An arginine on one helix of the target, a putative archaeal adenylyl-sulfate kinase, holds its positive charge against the acidic CDR3 loop of a nanobody. Nearby, another helical stretch presents a row of leucines. Every structure and binding effect described here is computed, not measured.

Target: MRAKHGLLVWITGLAGTGKTLLAEKVYTGLCRQRPNTVHLDGDVMRTILGEHGHSLEDRKKTARIYARLAAALTRQGITVVVSTISLFHEIHAYNAKNNARYVEVLLRVDEEELLRRNKKLLYTRGRNVMGIHQRPEFPKRPALVLENNTRAQLSQNARKILTLSMRK

Starting nanobody: QVQLQESGGGLVQSGGSLRLSCAASRNGPRIKMAGWYRQAPGNQRELVASIISRRNTDYVDSVKGRFTISRDIAENTVYLQMNSLNPEDTAVYYCKGVFLLGNDFEAYWGKGTQVTVSS

In silico complex, binder last:
């Protein structure tokens, strides 16, 4: 018996949008009906792969690994929830092309709240080397764009993703 | 390119005032949030004031009521107005700015500006 094709749920957004916590809720909900479900969190995967550079090319290389790993798993009937920044159009296009079922979720948080969630950067080491400015490539055609400013929204968003993901 | 430049330091008598500026390129990425830090000889660098928004500022107790942090988004500049200065405020003052660069928030230091308060 061949397993059904798996599902990719790709939860993306800027740092501090609550991707990991939302992905955990979605993962838990999916496991109830899809026992072959995994959650690939961007921070966990980065730790497994070792520290990567922060150049544009280094970040794209890492994102390509995440996308290819997810597709390899979904082809074997595994349901994969990915929580990652990885804001690159080439990645979104790859995911749409290489997964039979694909749910792309963009999380948004109001700027002031997002900055508050990243306030820890005021207490960590800063850099002395000039950075190169580049703009995030937000998904062009996400299945969902979700505001994630509150705990109530987090719960509502998990239900929205689960409802969409459990449809045929 | 992200580059922070402090200015406005100098020598001032006790009870005096100074206004420090921390500027990034006007045409560059915006400073999203910032902190002013100081380091006196023999001490660790310490945060003295921070700003996330007009309504979200913090100060250490030793400068409350005397120092005011503010930001001009259009000029891409963060300020520290320092009033009622005393000799214990003598330090190199550093700005740290947080920017959204590509997909991540990143923090960068300025080079520092000396403030000396004489008795």
């Amino acid at each position: 018996m061949r397993a059904k094709h798996g599902l990719l749920v790709w939860i993306t957004g800027l740092a501090g949008t609550g991707k990991t916590l939302l992905a955990e809720k979605v993962y838990t909900g999916l496991c109830r009906q899809r026992p072959n479900t995994v959650h690939l969190d961007g921070d966990v995967m980065r730790t497994i792969l070792g520290e990567h550079g922060h150049s544009l090319e280094d970040r794209k290389k890492t994102a390509r690994i995440y996308a290819r790993l997810a597709a390899a798993l979904t082809r074997q009937g595994i349901t994969v929830v990915v929580s990652t920044i990885s804001l690159f159009h080439e990645i979104h296009a790859y995911n749409a092309k290489n997964n039979a079922r694909y749910v792309e979720v963009l999380l948004r948080v109001d700027e002031e709240e997002l900055l508050r969630r990243n306030k820890k950067l005021l207490y960590t080491r800063g850099r002395n080397v000039m950075g190169i400015h580049q703009r995030p490539e937000f998904p062009k055609r996400p299945a969902l764009v979700l505001e994630n400013n509150t705990r109530a929204q987090l719960s509502q968003n998990a239900r929205k993703i689960l409802t969409l993901s459990m449809r045929k | 390119q992200v580059q922070l430049q402090e200015s406005g330091g100098g020598l001032v008598q006790s009870g005096g005032s100074l206004r420090l500026s921390c500027a990034a390129s006007r045409n560059g990425p915006r400073i999203k949030m910032a902190g002013w830090y100081r380091q006196a000889p023999g001490n660790q660098r310490e945060l003295v004031a921070s700003i996330i928004s007009r309504r979200n500022t913090d100060y250490v107790d030793s400068v409350k009521g005397r120092f005011t942090i503010s930001r001009d988004i259009a000029e891409n500049t963060v300020y520290l107005q320092m009033n009622s200065l005393n000799p214990e405020d003598t330090a190199v003052y550093y700005c740290k700015g947080v920017f959204l660069l590509g997909n991540d928030f990143e923090a960068y230091w300025g080079k520092g500006t000396q403030v000396t308060v004489s008795s």

Numbering runs sequentially along each chain rather than following an antibody scheme. The arginine is the target's R59, and the leucines are its L114, L115, L121 and L122. Each mutant is built on and compared with the reference, the best design so far, initially the starting nanobody. All changes are in the binder.

Problem. Would I52L+Y108F hurt the binder's grip on the target?

Solution. Yes, it is predicted to weaken binding. In CDR2, L52 keeps the target's K119 but trades L115 for R116. In CDR3, F108 lacks tyrosine's hydroxyl and trades the target's M130 for G131. Both changes give up a hydrophobic partner, which may explain the loss. The reference stays.

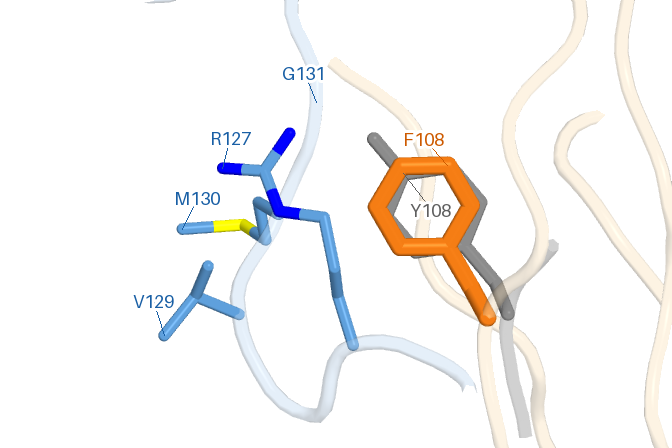
Y108F, with the old side chain gray, the new one orange, and target residues R127, V129, M130 and G131 blue. Dashes in these pictures mark polar contacts in a single prediction; the description keeps to bonds found in a majority of the models.

Problem. Does N103D+Y108M bind less well than the reference?

Solution. No, it is predicted to bind better. In CDR3, N103 lies against the target's I85 and L87. The similarly shaped but charged D103 keeps those contacts, reaches F88 and forms a salt bridge with R59. M108 retains only the target's M130. The new charge pair is a plausible cause, though its effect is not isolated. Both changes enter the reference.

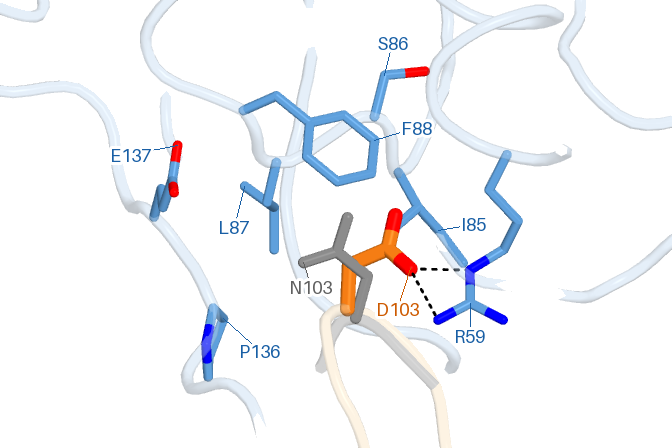
N103D with target residues R59, I85, L87 and F88.

Problem. Summarise the binding consequence of S53R+F105I.

Solution. Sharply reduced binding is predicted. In CDR2, R53 replaces serine's hydrogen bond to the target's E112 with a salt bridge to E111. In CDR3, F105 rests on the target's L114, L115, N118 and L121, whereas I105 reaches only N118 and L121. Isoleucine is hydrophobic but probably too small to cover this surface. Neither change is kept.

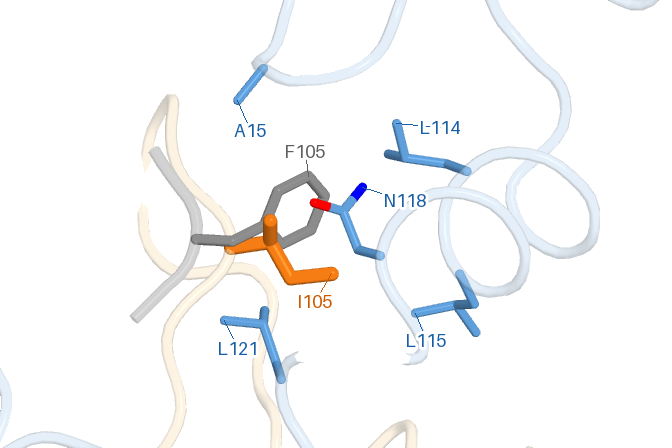
F105I with target residues L114, L115, N118 and L121.

Problem. Tell me whether S53G+L100E gains or loses affinity.

Solution. It loses a great deal of predicted affinity. G53 has no hydroxyl to bond with the target's E112. In CDR3, L100 nestles against the target's L14 and P136, while E100 only grazes L14 and H133. A carboxylate seems poorly suited to that nonpolar spot. The reference stands.

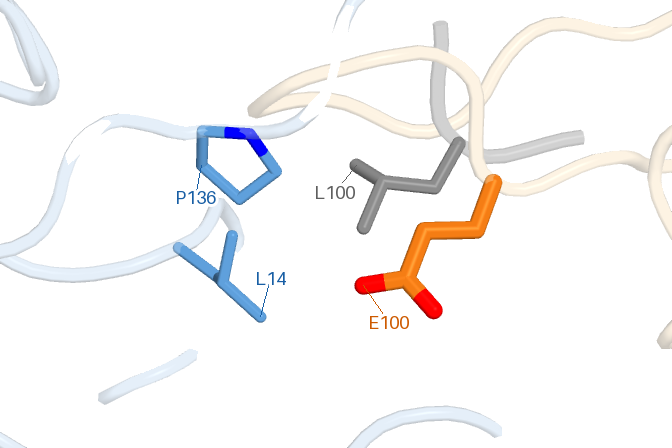
L100E with target residues L14 and P136.

Problem. Would S50P+N56R loosen the binder's hold?

Solution. Yes, the model expects weaker binding. These CDR2 positions make only glancing contact in the reference, and P50 remains marginal. R56, however, brings a positive charge close to the target's R116, and the salt bridge from binder D58 to target K119 disappears. Repulsion may contribute, as may proline's restricted backbone. Both changes are dropped.

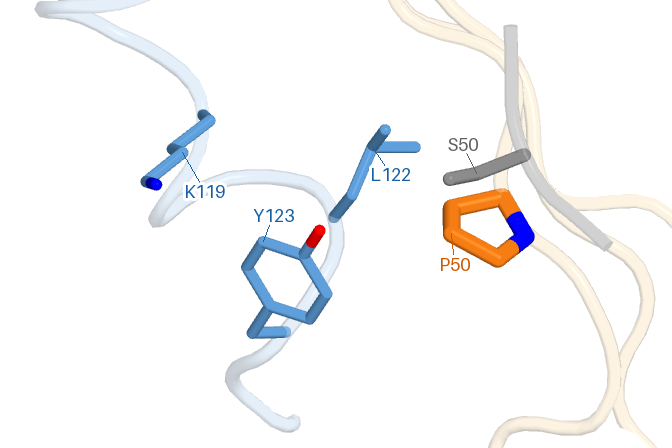
S50P with target residues K119, L122 and Y123.

Problem. Does K96I+D104E bind less well than the reference?

Solution. No, its computed binding is stronger. At the base of CDR3, K96 hydrogen-bonds to the target backbone at L121, L122 and T124. I96 gives up those bonds and keeps a nonpolar contact with L122. D104 by now only brushes the target, while the longer E104 settles against its R59 and I85. Extra reach may help, as may avoiding a partly buried lysine. This mutant becomes the reference.

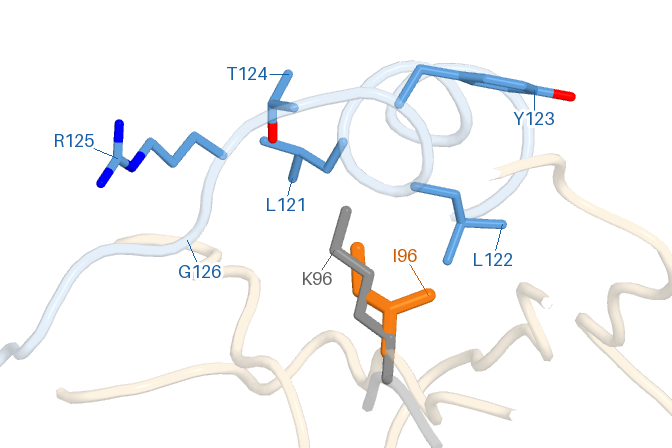
K96I with target residues L121, L122 and T124.

Problem. Summarise what L100D+G102P does to binding.

Solution. Predicted binding falls steeply. D100 loses the target's P136 and scarcely meets L14. Further along CDR3, G102 makes a backbone hydrogen bond with the target's Q134, but P102, which has no amide hydrogen, merely leans on that residue. Binder L101 and D103 also lose hydrogen bonds, suggesting a disturbed loop. The reference is unchanged.

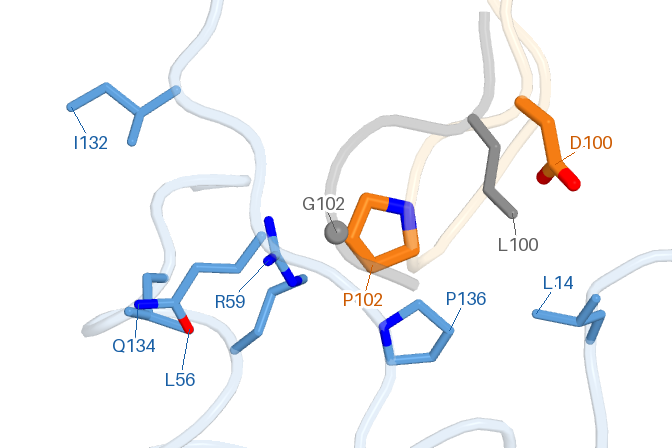
L100D+G102P with target residues L14, Q134 and P136.

Problem. Tell me whether S50G+F105V gains or loses affinity.

Solution. It is predicted to lose heavily. The model cannot place this mutant reliably, so its contacts are unknown. S50 hardly meets the target, whereas F105 covers the target's L14, L114, L115, N118 and L121. Shrinking that ring to valine is therefore the likelier cause, although this remains an inference. Neither change carries forward.

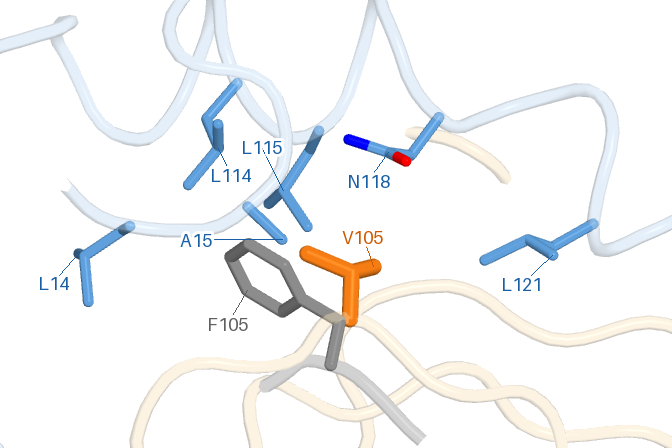
F105V with target residues L14, L114, L115, N118 and L121.

Problem. Would M33K+S50H hurt the binder's grip?

Solution. Yes, predicted binding is much weaker. In CDR1, M33 lies along the target's L115, N118, K119 and L122. K33 hydrogen-bonds to the backbone of L115 and N118, and both it and H50 touch L122. Yet binder I52 and D58 lose hold of the target's K119. A new positive charge near that lysine may cost more than the hydrogen bonds return. The reference stays.

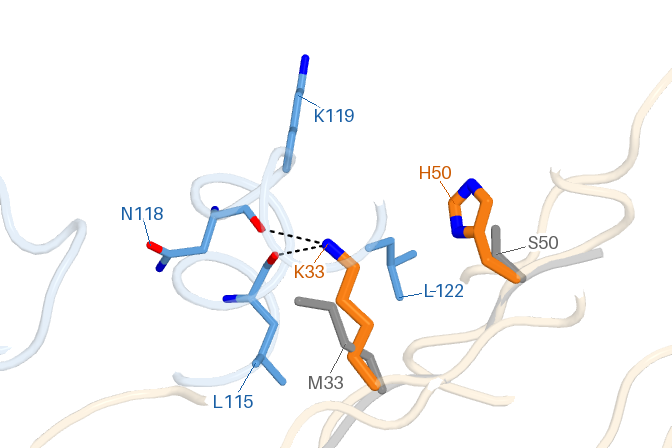
M33K+S50H with target residues L115, N118, K119 and L122.

Problem. Does F105D+E106I bind less well than the reference?

Solution. Yes, far less well in the prediction. D105 finds no lasting contact where the ring lay among target leucines. I106 cannot make glutamate's salt bridges to the target's R59 and R127, and only skims I132. The binder shifts position, probably because CDR3 now offers charge to a nonpolar patch and a nonpolar group to arginines. Both changes are discarded.

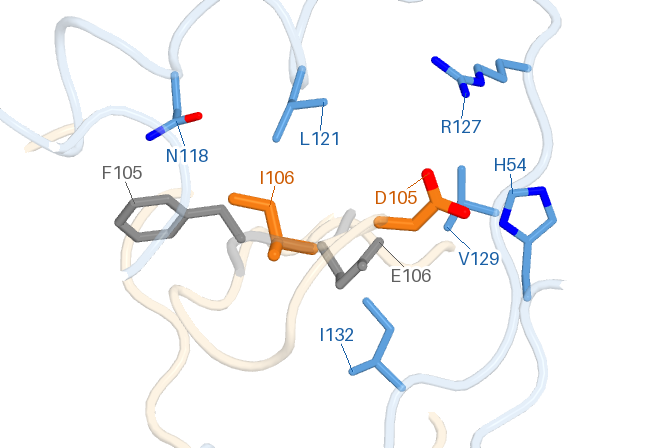
F105D+E106I, with the old binder laid onto the new pose, beside target residues N118, L121, R127 and I132.

Problem. Summarise the binding consequence of L100A+L101V.

Solution. Greatly reduced binding is expected. A100 no longer reaches the target's L14 or P136. L101 touches the target's I132 and bonds to R59 through its backbone, while V101 lies against M130 and G131 instead. Binder E106 also loses its salt bridge to that arginine. Hydrophobic character alone seems insufficient without leucine's length. The reference holds.

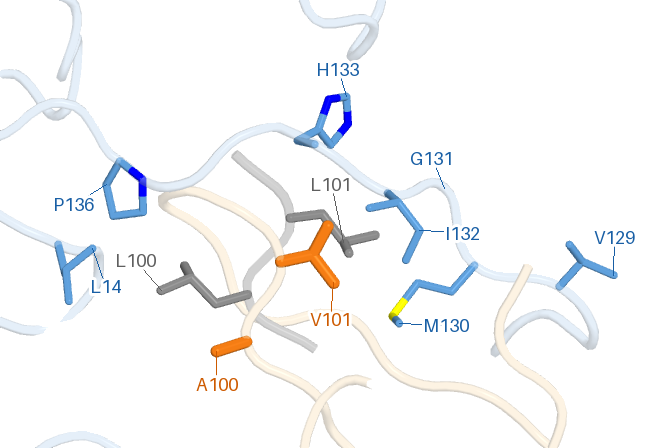
L100A+L101V with target residues L14, M130, G131, I132 and P136.

Problem. Tell me whether I96K+D103A gains or loses affinity.

Solution. Its predicted affinity drops a long way. K96 regains hydrogen bonds to the target backbone at L121 and T124. A103 touches the target's L87 and makes a backbone bond with A15, but forfeits the R59 salt bridge and the contacts with I85 and F88. Since earlier references carry K96, the missing aspartate is the stronger suspect. Neither change is adopted.

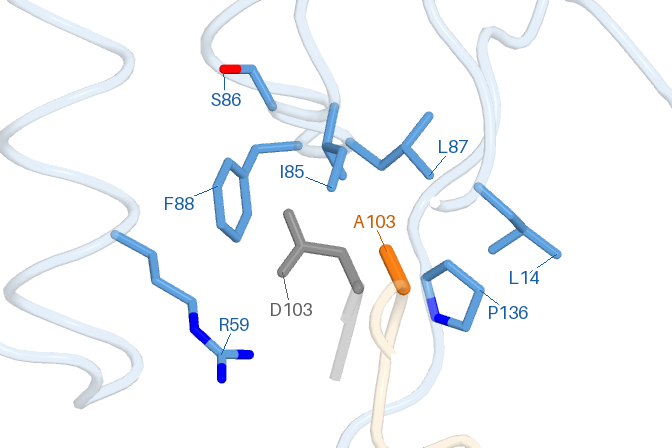
D103A with target residues R59, I85, L87 and F88.

Problem. Would G35S+D103I weaken the binder's hold?

Solution. Yes, the predicted weakening is large. In CDR1, S35 adds a hydrogen bond to the backbone of the target's L122, which glycine hardly reaches. I103 lies against the target's L14, I85, Q134 and P136 but cannot pair with R59, and the binder moves. Nonpolar contact apparently does not replace aspartate's polar bonds, though S35 may share responsibility. The reference stays.

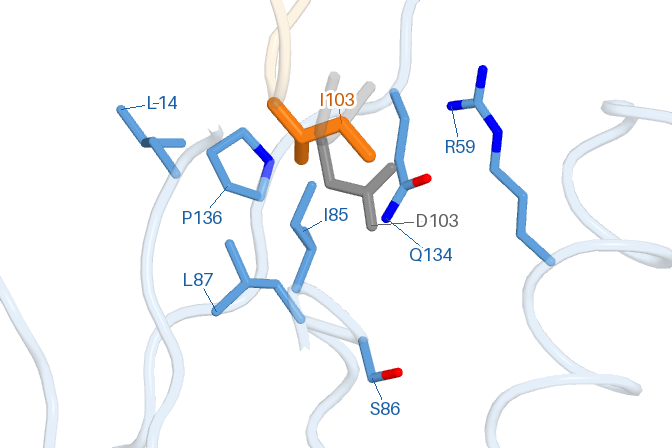
D103I with target residues L14, R59, I85, Q134 and P136.

Problem. Does E104D+A107G bind less well than the reference?

Solution. Yes, computed binding is weaker. D104 keeps the charge but, being shorter, only brushes the target's R59 and I85. Also in CDR3, G107 loses alanine's backbone hydrogen bond with the target's R127. The result fits a benefit from glutamate's reach, although glycine's flexibility could also matter. Both changes are set aside.

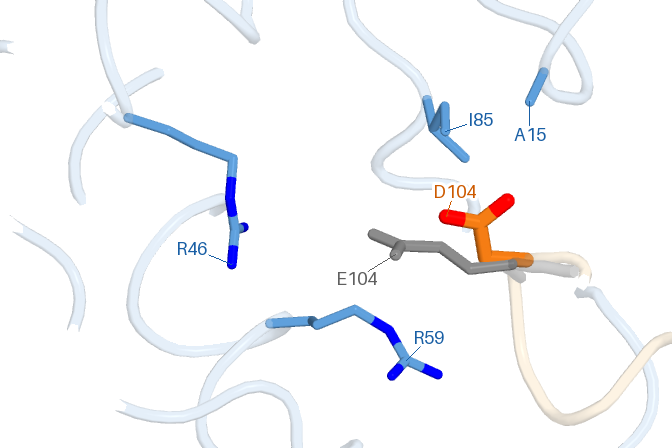
E104D with target residues A15, R46, R59 and I85.

Problem. Summarise what M33F+D103A does to binding.

Solution. The model predicts a large reduction. F33 keeps all of methionine's target partners: L115, N118, K119 and L122. A103 makes only a backbone bond with the target's A15, leaving R59, I85, L87 and F88. A second steep decline with D103A, now alongside a different change, strengthens the case for aspartate. The reference is retained.

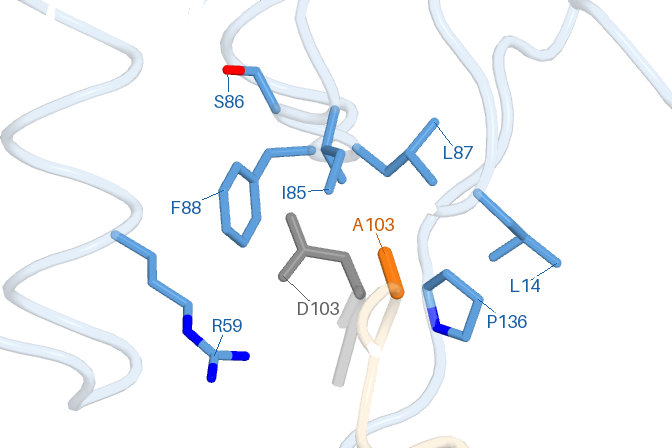
D103A with target residues L14, R59, I85, L87 and F88.

Problem. Tell me whether V98E+F105Y gains or loses affinity.

Solution. It loses much of its predicted affinity. In CDR3, V98 touches the target's L121 and L122, whereas E98 keeps only L121 and sets a charge beside it. Y105 retains the target's L114, L115 and N118 but loses L14 and L121. Both changes add polarity against leucines, a likely mismatch even with the aromatic ring preserved. Neither is kept.

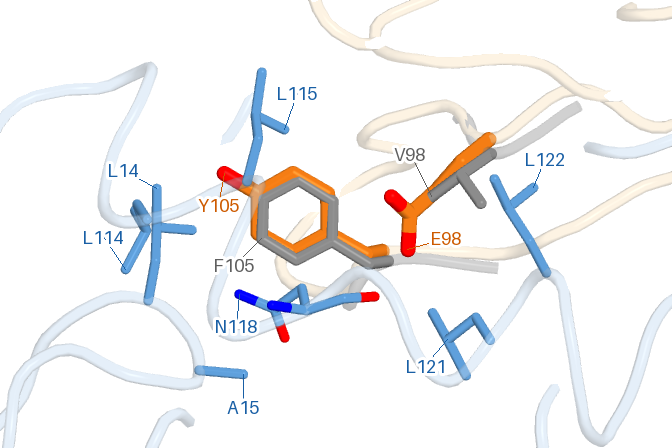
V98E+F105Y with target residues L14, L114, L115, L121 and L122.

Problem. Would L101I+D103F hurt the binder's grip?

Solution. Yes, binding is predicted to suffer badly. I101 trades the target's I132 for G131 and loses its backbone bond to R59. F103 covers the target's I85, L87, F88 and P136 but offers no charge. Binder E104 and E106 also let go of R59. The ring's contacts seem unable to offset the lost network around this arginine. The reference stands.

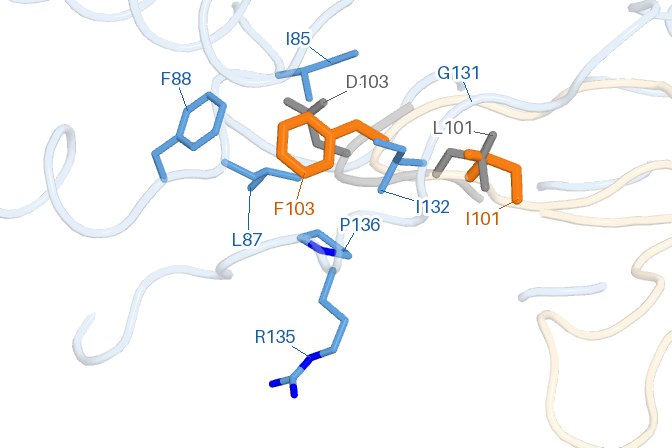
L101I+D103F with target residues I85, L87, F88, G131 and I132.

Problem. Does G28F+A107L bind less well than the reference?

Solution. No, it is expected to bind better. In CDR1, G28 has no stable contact, while F28 rests against the target's H133. L107 gives up the backbone bond with the target's R127 but reaches L122 and G126. Both changes add nonpolar contact where the side chain was small or absent, so either could account for the gain. Both enter the reference.

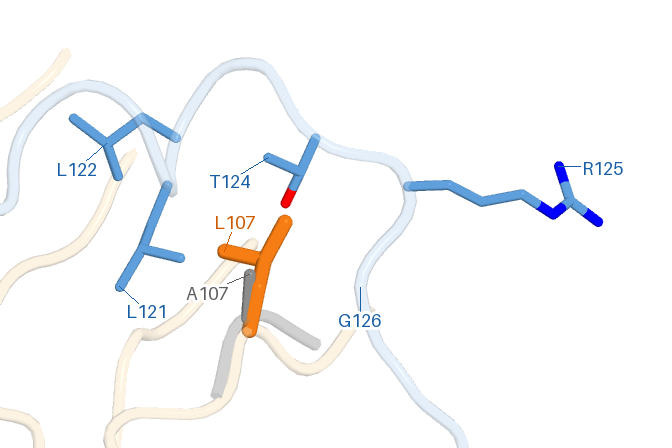
A107L with target residues L121, L122 and G126.

This mutant is the best design overall, carrying G28F+K96I+N103D+D104E+A107L+Y108M. Its predicted binding is far better than the starting nanobody's, and its modelled interface is confident.

Final nanobody: QVQLQESGGGLVQSGGSLRLSCAASRNFPRIKMAGWYRQAPGNQRELVASIISRRNTDYVDSVKGRFTISRDIAENTVYLQMNSLNPEDTAVYYCIGVFLLGDEFELMWGKGTQVTVSS

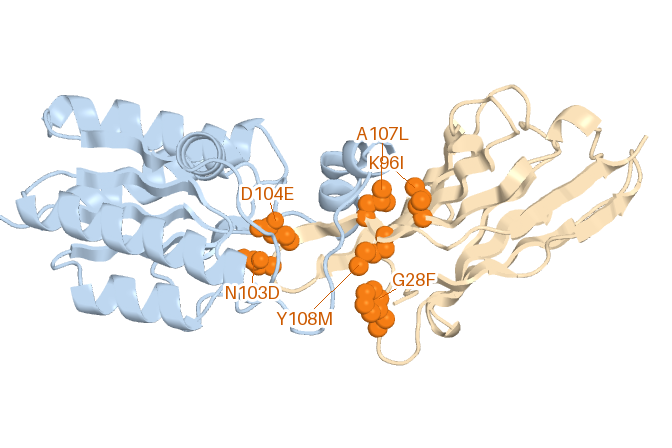
The final complex, with the target pale blue, the binder pale orange and side chains that differ from the start shown as orange spheres.

Because the changes come in pairs, what the predictions favor at any single position is an inference. They favor an acidic CDR3 facing the target's arginines: D103 pairs with R59 and bonds to the backbone of S86 and L87, E104 reaches R46, and E106 bridges R59 and R127. On other parts of the site, binder D58 pairs with the target's K119, while binder R30, K32 and S53 engage its E111 and E112.

They also favor nonpolar side chains of the right size. Binder F105 spans the target's leucine patch, L100 meets its L14 and P136, and L101 meets its I132. Binder M33, I96, V98 and L107 line the target's helix around L121 and L122, and F28 covers its H133. Glycine at binder position 102 preserves the backbone bond to the target's Q134.

The predictions argue against shrinking F105 or L100, making either more polar, removing the charge at 103 or 106, or adding positive charge near the target's R116 and K119. New hydrogen bonds or contacts elsewhere do not make up for those losses in these mutants.